# Editing a minibinder against an Mth938-like domain-containing protein

The target was an Mth938-like domain-containing protein: MKFSEILDPKALRIEAYDADHFRISGQVFAHAVLLLPPAEVQPWRSGPASTITGADLEPLFNARPQVILIGTGANHCMPPPSLMAAATERGIGIEWMRTGAACRTYNLLASEGRRVATGLLLEHD

The starting minibinder had this sequence: MPFLFNPNDGHEILRAIKRLIYRVKMFEEVEKNPEVSEETKEKAKEALEPAAIVLISMIKDFLN

In silico complex, binder last:
Amino acid sequence: MKFSEILDPKALRIEAYDADHFRISGQVFAHAVLLLPPAEVQPWRSGPASTITGADLEPLFNARPQVILIGTGANHCMPPPSLMAAATERGIGIEWMRTGAACRTYNLLASEGRRVATGLLLEHD
Amino acid sequence: MPFLFNPNDGHEILRAIKRLIYRVKMFEEVEKNPEVSEETKEKAKEALEPAAIVLISMIKDFLN
């Protein structure tokens, strides 16, 4: 039986979110999260996207993804040039967008089998 | 618990396009610069494809 071809238990799926929560693969998280390949969810950081530092990105870099998505909350945040450069120096793509866009983009990239990592702030941040 | 979806919109796509344009321009500049190592040029090139992949994914989401 080829049941495993129908299911991918390693893939995370962001099922929903709102201002206070994410639902990811059946679990609810009330804080900013990291989604690391192949299927790990960790707490991330507090504070608005403007305060993201290189240290905040280290777990994402260490996962060696093809692309990193940064979900900046409810509002667009200008990506710091130094953080963009850090990703480029590693050959890793990094894109910044509002959290809702990041969630949908993550799901599409992951469903295509791409090695994607994401850090997602809640919209209250 | 109510959940809200906030899809990719035209503003997100336009910002992604601007970032891709910037990355292409920076890649062209580093390729011309003899003081930049070949390793650095290669890493800059490697970062271009993921940017394009993300943009395509955002457009697919926007159109569906």

All structures and binding outcomes described here were computed, not measured.

1. Changing binder Glu12 to Tyr greatly reduced predicted binding relative to the starting design. In the binder's first helix, Glu12 had packed against target Met97, Arg98 and Ala101, making both a salt bridge to Arg98 and a hydrogen bond to its backbone. The mutant could not be placed reliably, probably because a bulky, neutral ring cannot stand in for that carboxylate.

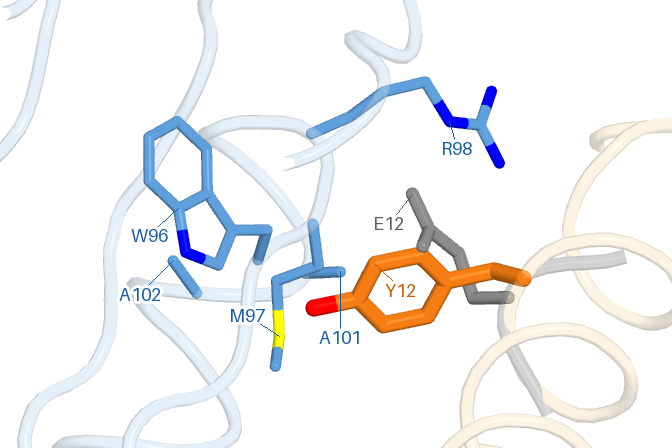
Glu12 to Tyr laid onto the earlier pose near target Met97, Arg98 and Ala101, with the old side chain gray, the new one orange and target residues blue. These views use one predicted model apiece and draw its polar contacts as dashes; the text follows the consensus of the predictions, so the two can differ.

2. With Pro7 to Gln and Asp61 to Lys, the modelled interface deteriorated sharply, leaving no dependable pose. Binder Pro7 had only grazed target Arg104, whereas Asp61, in the second helix, had formed a salt bridge with it and packed against target Leu108. Reversing the charge beside an arginine seemed the likelier cause, though the edits were not separated.

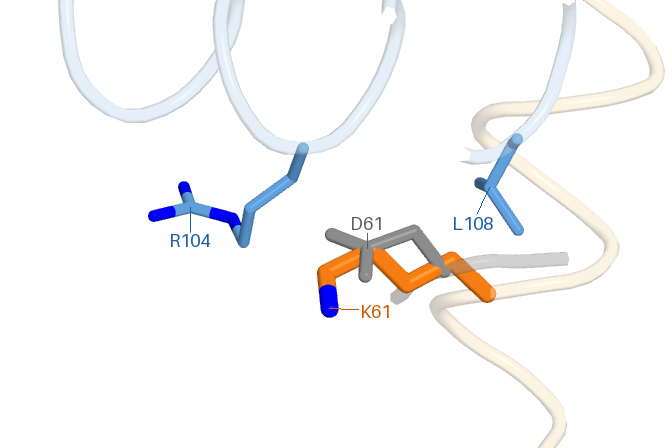
Asp61 to Lys beside target Arg104 and Leu108.

3. Met1 to Ser together with Asn8 to Glu improved predicted binding, and this mutant became the running best. Ser1 gave up the methionine's packing on target His21 and Val28. Position 8 left target Ala101 and Thr105 to lie against Arg98, while binder Asp9 gained a salt bridge to target Arg104. Another acid plausibly suited this basic patch, but neither edit was tested alone.

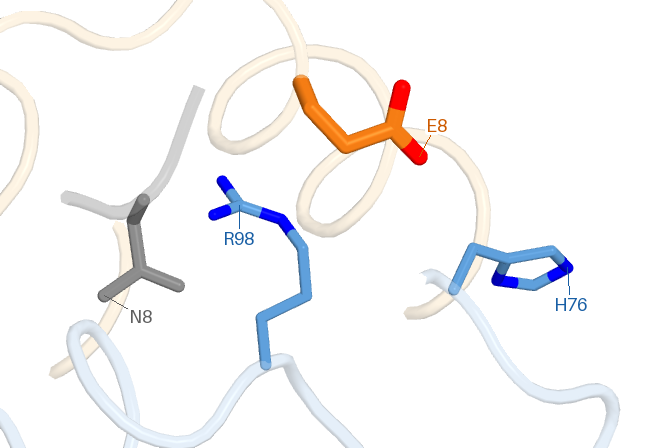
Asn8 to Glu near target His76 and Arg98, with the old binder laid onto the new pose.

4. The pair Lys43 to Ser and Ala47 to His reduced predicted binding severely. In the binder's second helix, Lys43 had rested on target Glu89 and Arg90, and Ala47 on target Thr88 and Gly91. No convincing pose emerged, so I could only suspect that histidine crowded this close approach, or that serine was too short to replace lysine.

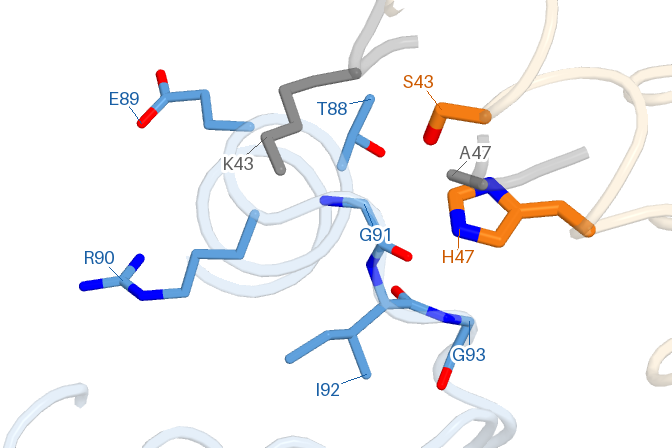
Lys43 to Ser and Ala47 to His along target Thr88 through Gly93.

5. Trimming Ile53 to Val improved the modelled interface, and the edit was carried forward. Both side chains packed against target Arg114, but binder Glu49 now formed a salt bridge with that arginine, perhaps because the smaller valine left it room. Binder Glu46 also picked up target Gly91, while binder Pro50 lost target Gln66.

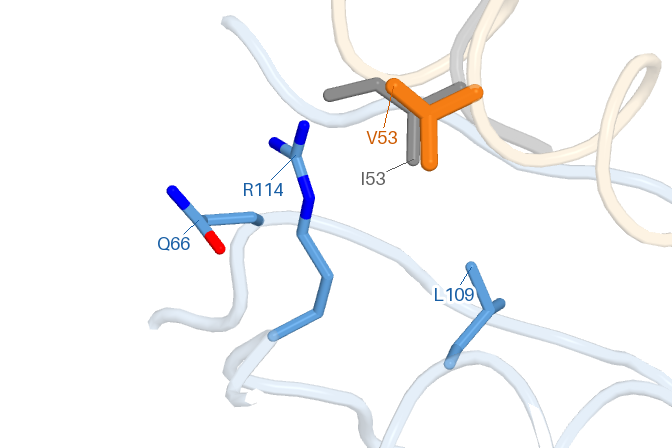
Ile53 to Val with target Gln66, Leu109 and Arg114.

6. Combining Ala47 to Val with Val53 to Ser improved predicted binding, and both edits entered the running best. Val47 kept the alanine's contacts with target Thr88 and Gly91 and extended them to Ile92 and Gly93. Ser53 replaced packing on target Arg114 with a hydrogen bond. Elsewhere, the gains included a hydrogen bond from binder Arg19 to the backbone of target Trp96. Fuller packing on the loop, a polar partner for Arg114, or both could have helped.

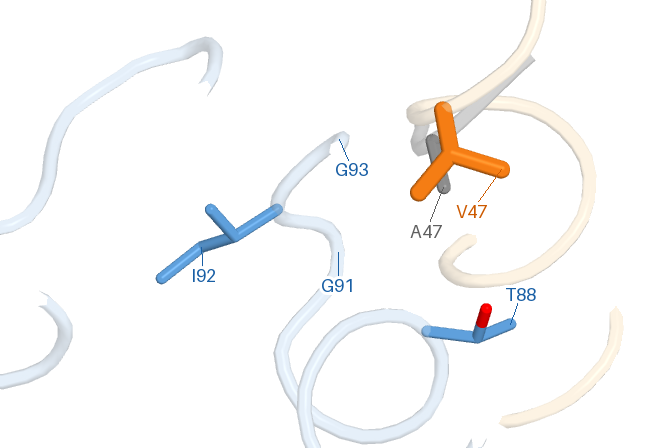
Ala47 to Val against target Thr88, Gly91, Ile92 and Gly93.

7. Ser57 to Ala left predicted binding essentially unchanged and was not kept. Alanine lay against target Leu108 and Leu109 just as serine had, suggesting that the hydroxyl added little on this hydrophobic surface.

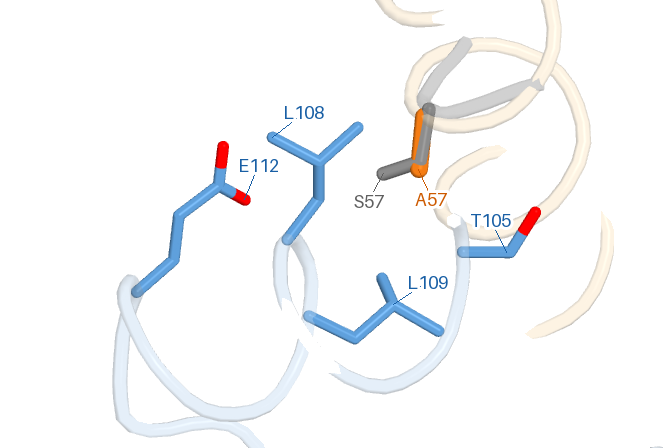
Ser57 to Ala near target Thr105, Leu108, Leu109 and Glu112.

8. After Pro2 to Leu and Phe5 to Pro, the modelled interface was much as before, and the running best stood. Neither original residue in the binder's N-terminal loop had held a stable contact. Leu2 found none either, and Pro5 merely brushed target Arg104, so there was apparently little to gain or lose here.

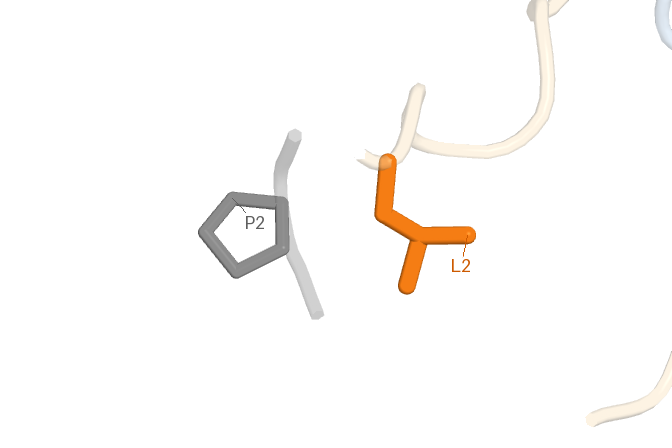
Pro2 to Leu, with the old binder laid onto the new pose and no target residue near enough to draw.

9. Val54 to His with Asp61 to Gln greatly reduced predicted binding, and the complex could not be modelled with confidence. Binder Val54 had sat against target Val67, Leu69 and Glu95, a largely hydrophobic spot probably ill suited to a larger, polar ring. Gln61 also lacked the charge for the salt bridge to target Arg104. Either edit might have been enough.

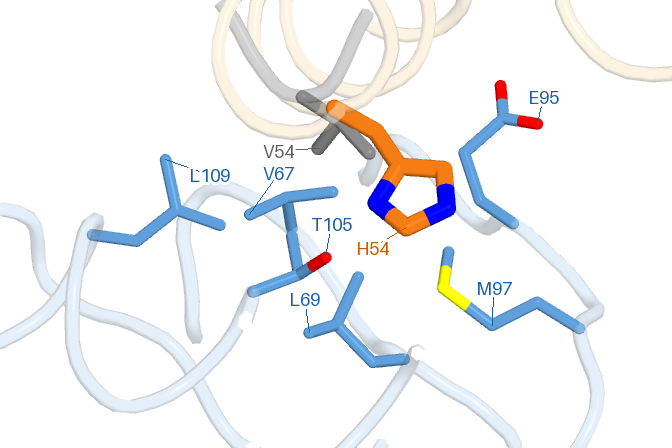
Val54 to His laid onto the earlier pose, near target Val67, Leu69 and Glu95.

10. The single edit Arg23 to Tyr made the modelled interface deteriorate badly. Binder Arg23 had formed a salt bridge with target Glu95 and a hydrogen bond to the backbone of target Ile94. Tyrosine touched and hydrogen-bonded Glu95 but reproduced neither original interaction, and binder Arg19 lost its bond to target Trp96. The site appeared to need the charge and reach of arginine.

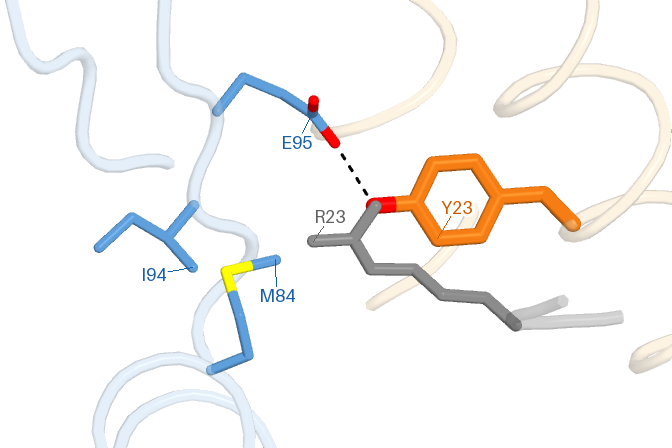
Arg23 to Tyr beside target Met84, Ile94 and Glu95.

11. When Asn6 to Asp accompanied Arg23 to Tyr, predicted binding was again far below that of the running best. Tyr23 met target Glu95 as before, with no salt bridge. Binder position 6 only traded a glancing contact with target Arg98 for one with Arg104, evidently too little to compensate.

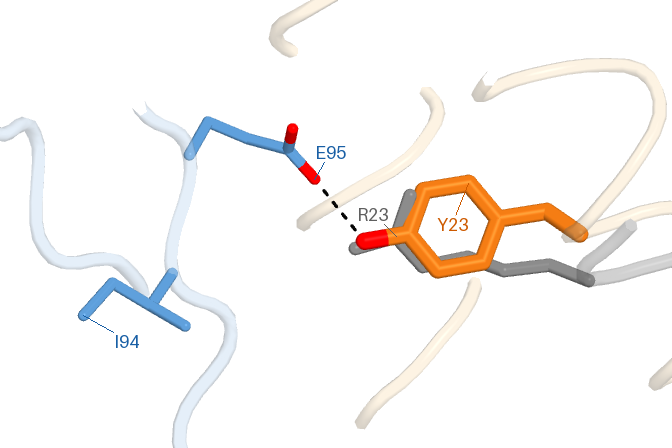
Arg23 to Tyr near target Ile94 and Glu95, with the old binder laid onto the new pose.

12. Leu4 to Pro and Val54 to Ile made no appreciable difference to predicted binding, and neither was retained. Position 4 had no lasting contact in either form. Ile54 kept target Val67, Leu69 and Glu95 and added Gly93 and Ile94. Losses elsewhere, including the bond from binder Arg19 to target Trp96, may have offset the extra packing.

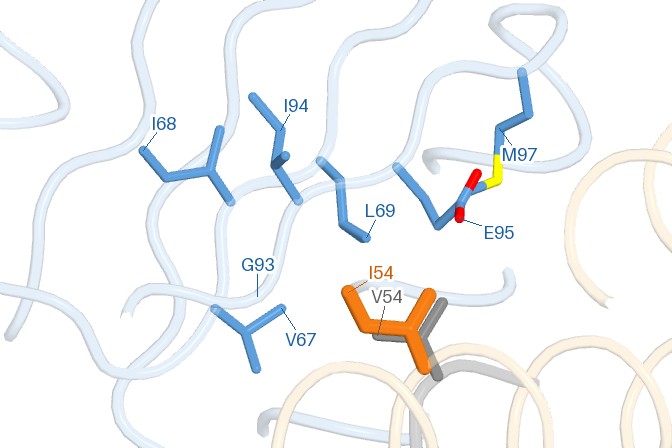
Val54 to Ile among target Val67, Leu69, Gly93, Ile94 and Glu95.

13. In the mutant carrying Lys43 to Glu and Ser53 to Gln, the modelled interface deteriorated greatly. Binder Lys43 had lain close to the like charge of target Arg64, so an acid might have seemed attractive. Yet Glu43 lost target Arg90 and Gly91 and touched only Glu89, itself an acid. Gln53 packed on target Arg114 without serine's hydrogen bond. Both changes could have contributed.

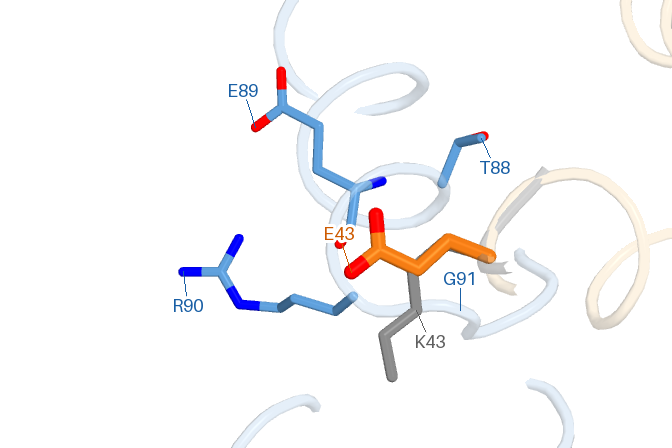
Lys43 to Glu beside target Thr88, Glu89, Arg90 and Gly91.

14. Asn6 to Lys plus Arg15 to Trp reduced predicted binding. Lys6 lost only a marginal contact with target Arg98. Trp15 packed against target His76 and Met78 but lacked the arginine's hydrogen bond to His76. That bond may have been worth more than the added nonpolar surface, although an effect of Lys6 could not be excluded.

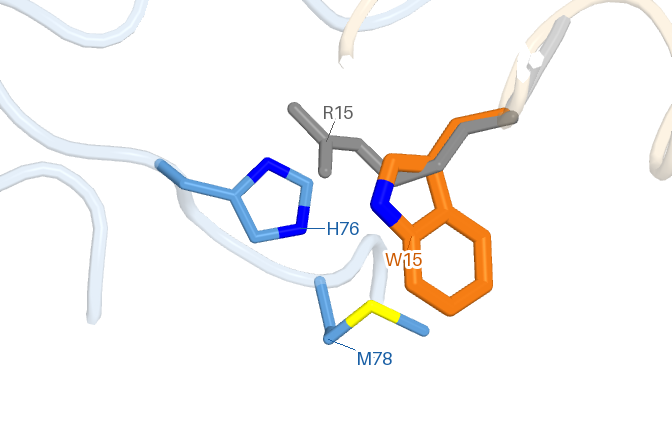
Arg15 to Trp with target His76 and Met78.

15. Changing Arg19 to Leu caused the modelled interface to deteriorate. Leucine found target Met84, but gave up the salt bridge to target Glu95 and the hydrogen bond to the Trp96 backbone. As at binder position 23, packing seemed a poor exchange for charged and polar contacts with this target strand, though the cost here was smaller.

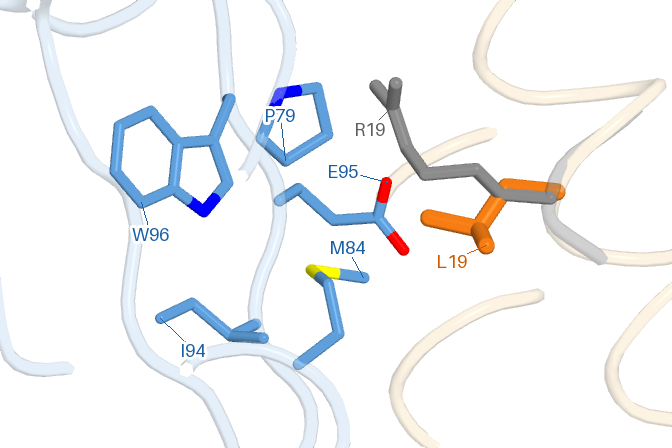
Arg19 to Leu near target Met84, Glu95 and Trp96.

16. Val54 to Leu alone sharply reduced predicted binding. Leucine kept target Val67 and Glu95 but touched Leu109 in place of Leu69. Along the same helix, binder Lys43 lost target Arg90 and Gly91, and binder Val47 lost target Gly93. Since the equally large isoleucine had been tolerated, shape was the likely issue, with a beta-branched side chain seating the helix better.

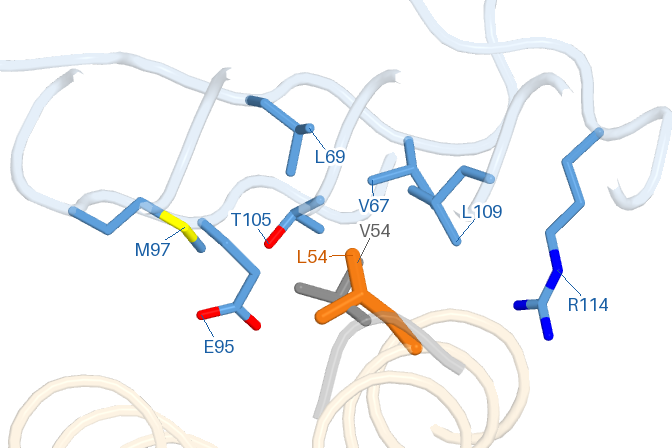
Val54 to Leu among target Val67, Leu69, Glu95 and Leu109.

17. Ser57 to Tyr and Met58 to Ser together brought a large deterioration of the modelled interface. Tyr57 reached target Glu112 as well as Leu108 and Leu109, while binder Lys60 lost its salt bridge to Glu112. Ser58 only skimmed target Met97 and Thr105, where methionine had packed on Met97. Added bulk at one position and a gap at the next were both plausible causes.

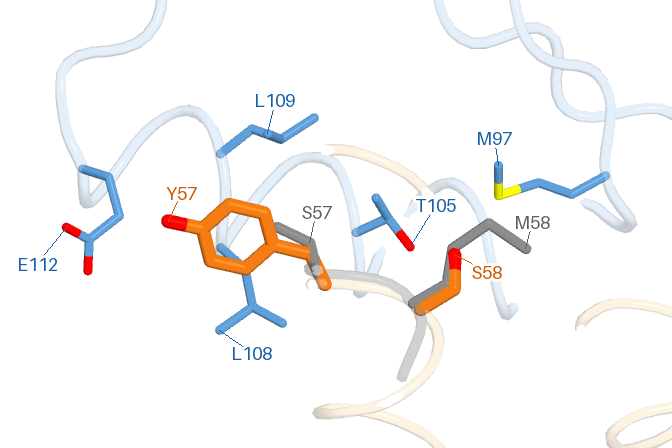
Ser57 to Tyr and Met58 to Ser facing target Met97, Thr105, Leu108, Leu109 and Glu112.

18. With Arg19 to Ser and Asp61 to Phe, predicted binding was reduced. Ser19 hydrogen-bonded to target Glu95 and Phe61 lay against target Arg104, but both original salt bridges were gone, as was the bond to the backbone of target Trp96. A new salt bridge from binder Glu8 to target Arg98 apparently did not make up the difference.

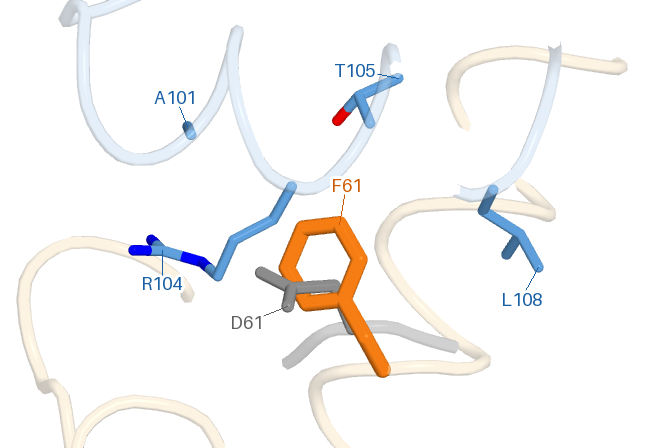
Asp61 to Phe near target Ala101, Arg104, Thr105 and Leu108.

19. Pairing Lys43 to Glu with Ser57 to Phe reduced predicted binding drastically and gave no trustworthy pose. Glu43 may have loosened the contact with target Glu89, Arg90 and Gly91, and phenylalanine may have been too large against target Leu108 and Leu109. Both readings fitted earlier mutants, but neither edit was isolated.

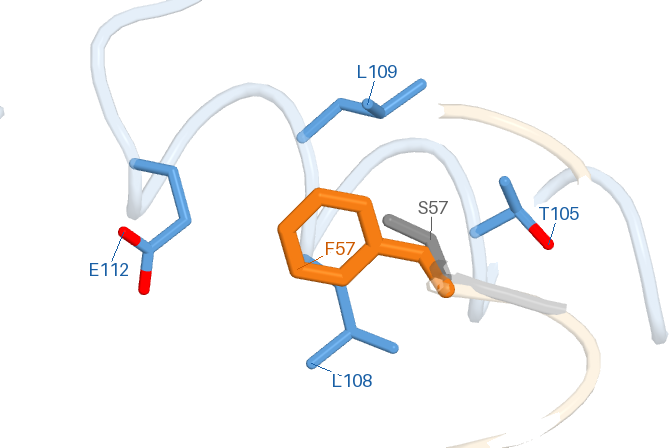
Ser57 to Phe beside target Thr105, Leu108, Leu109 and Glu112.

The best design overall was mutant 6, which carried Met1 to Ser, Asn8 to Glu, Ala47 to Val and Ile53 to Ser, the last by way of valine. Its interface was modelled with confidence, and its predicted binding was greatly improved over the start.

Its sequence was: SPFLFNPEDGHEILRAIKRLIYRVKMFEEVEKNPEVSEETKEKAKEVLEPAASVLISMIKDFLN

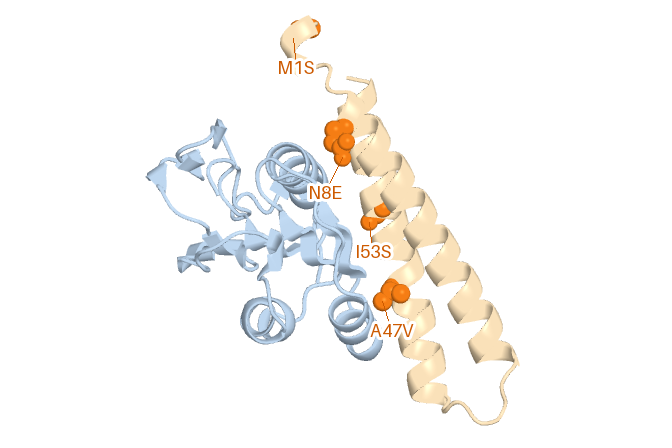
The final complex, with the target pale blue, the binder pale orange and the side chains that differ from the start as orange spheres.

The predictions favored a first helix that matched the target's charges. Binder Glu8, Asp9 and Glu12 gathered around target Arg98, with Asp9 also reaching target Arg104. Binder Arg19 and Arg23 paired with target Glu95 and the backbone on either side of it, and binder Arg15 hydrogen-bonded to target His76. Single edits supported Glu12, Arg19 and Arg23 most directly.

On the second helix, they favored a close fit: valine or isoleucine at 54 against target Val67 and Leu69, and serine or alanine at 57 against target Leu108 and Leu109. Evidence from paired edits also pointed to binder Lys43 and Val47 along target Thr88 through Gly93, a small residue such as serine at 53 beside target Arg114, binder Met58 on target Met97, and binder Asp61 opposite target Arg104. Binder Glu49 and Lys60 made salt bridges to target Arg114 and Glu112, respectively, but were never varied.

For predicted binding, the things to avoid were neutralizing or reversing the salt-bridging residues, placing leucine at 54 and, less certainly, putting an acid at 43, histidine at 47 or 54, or an aromatic ring at 57.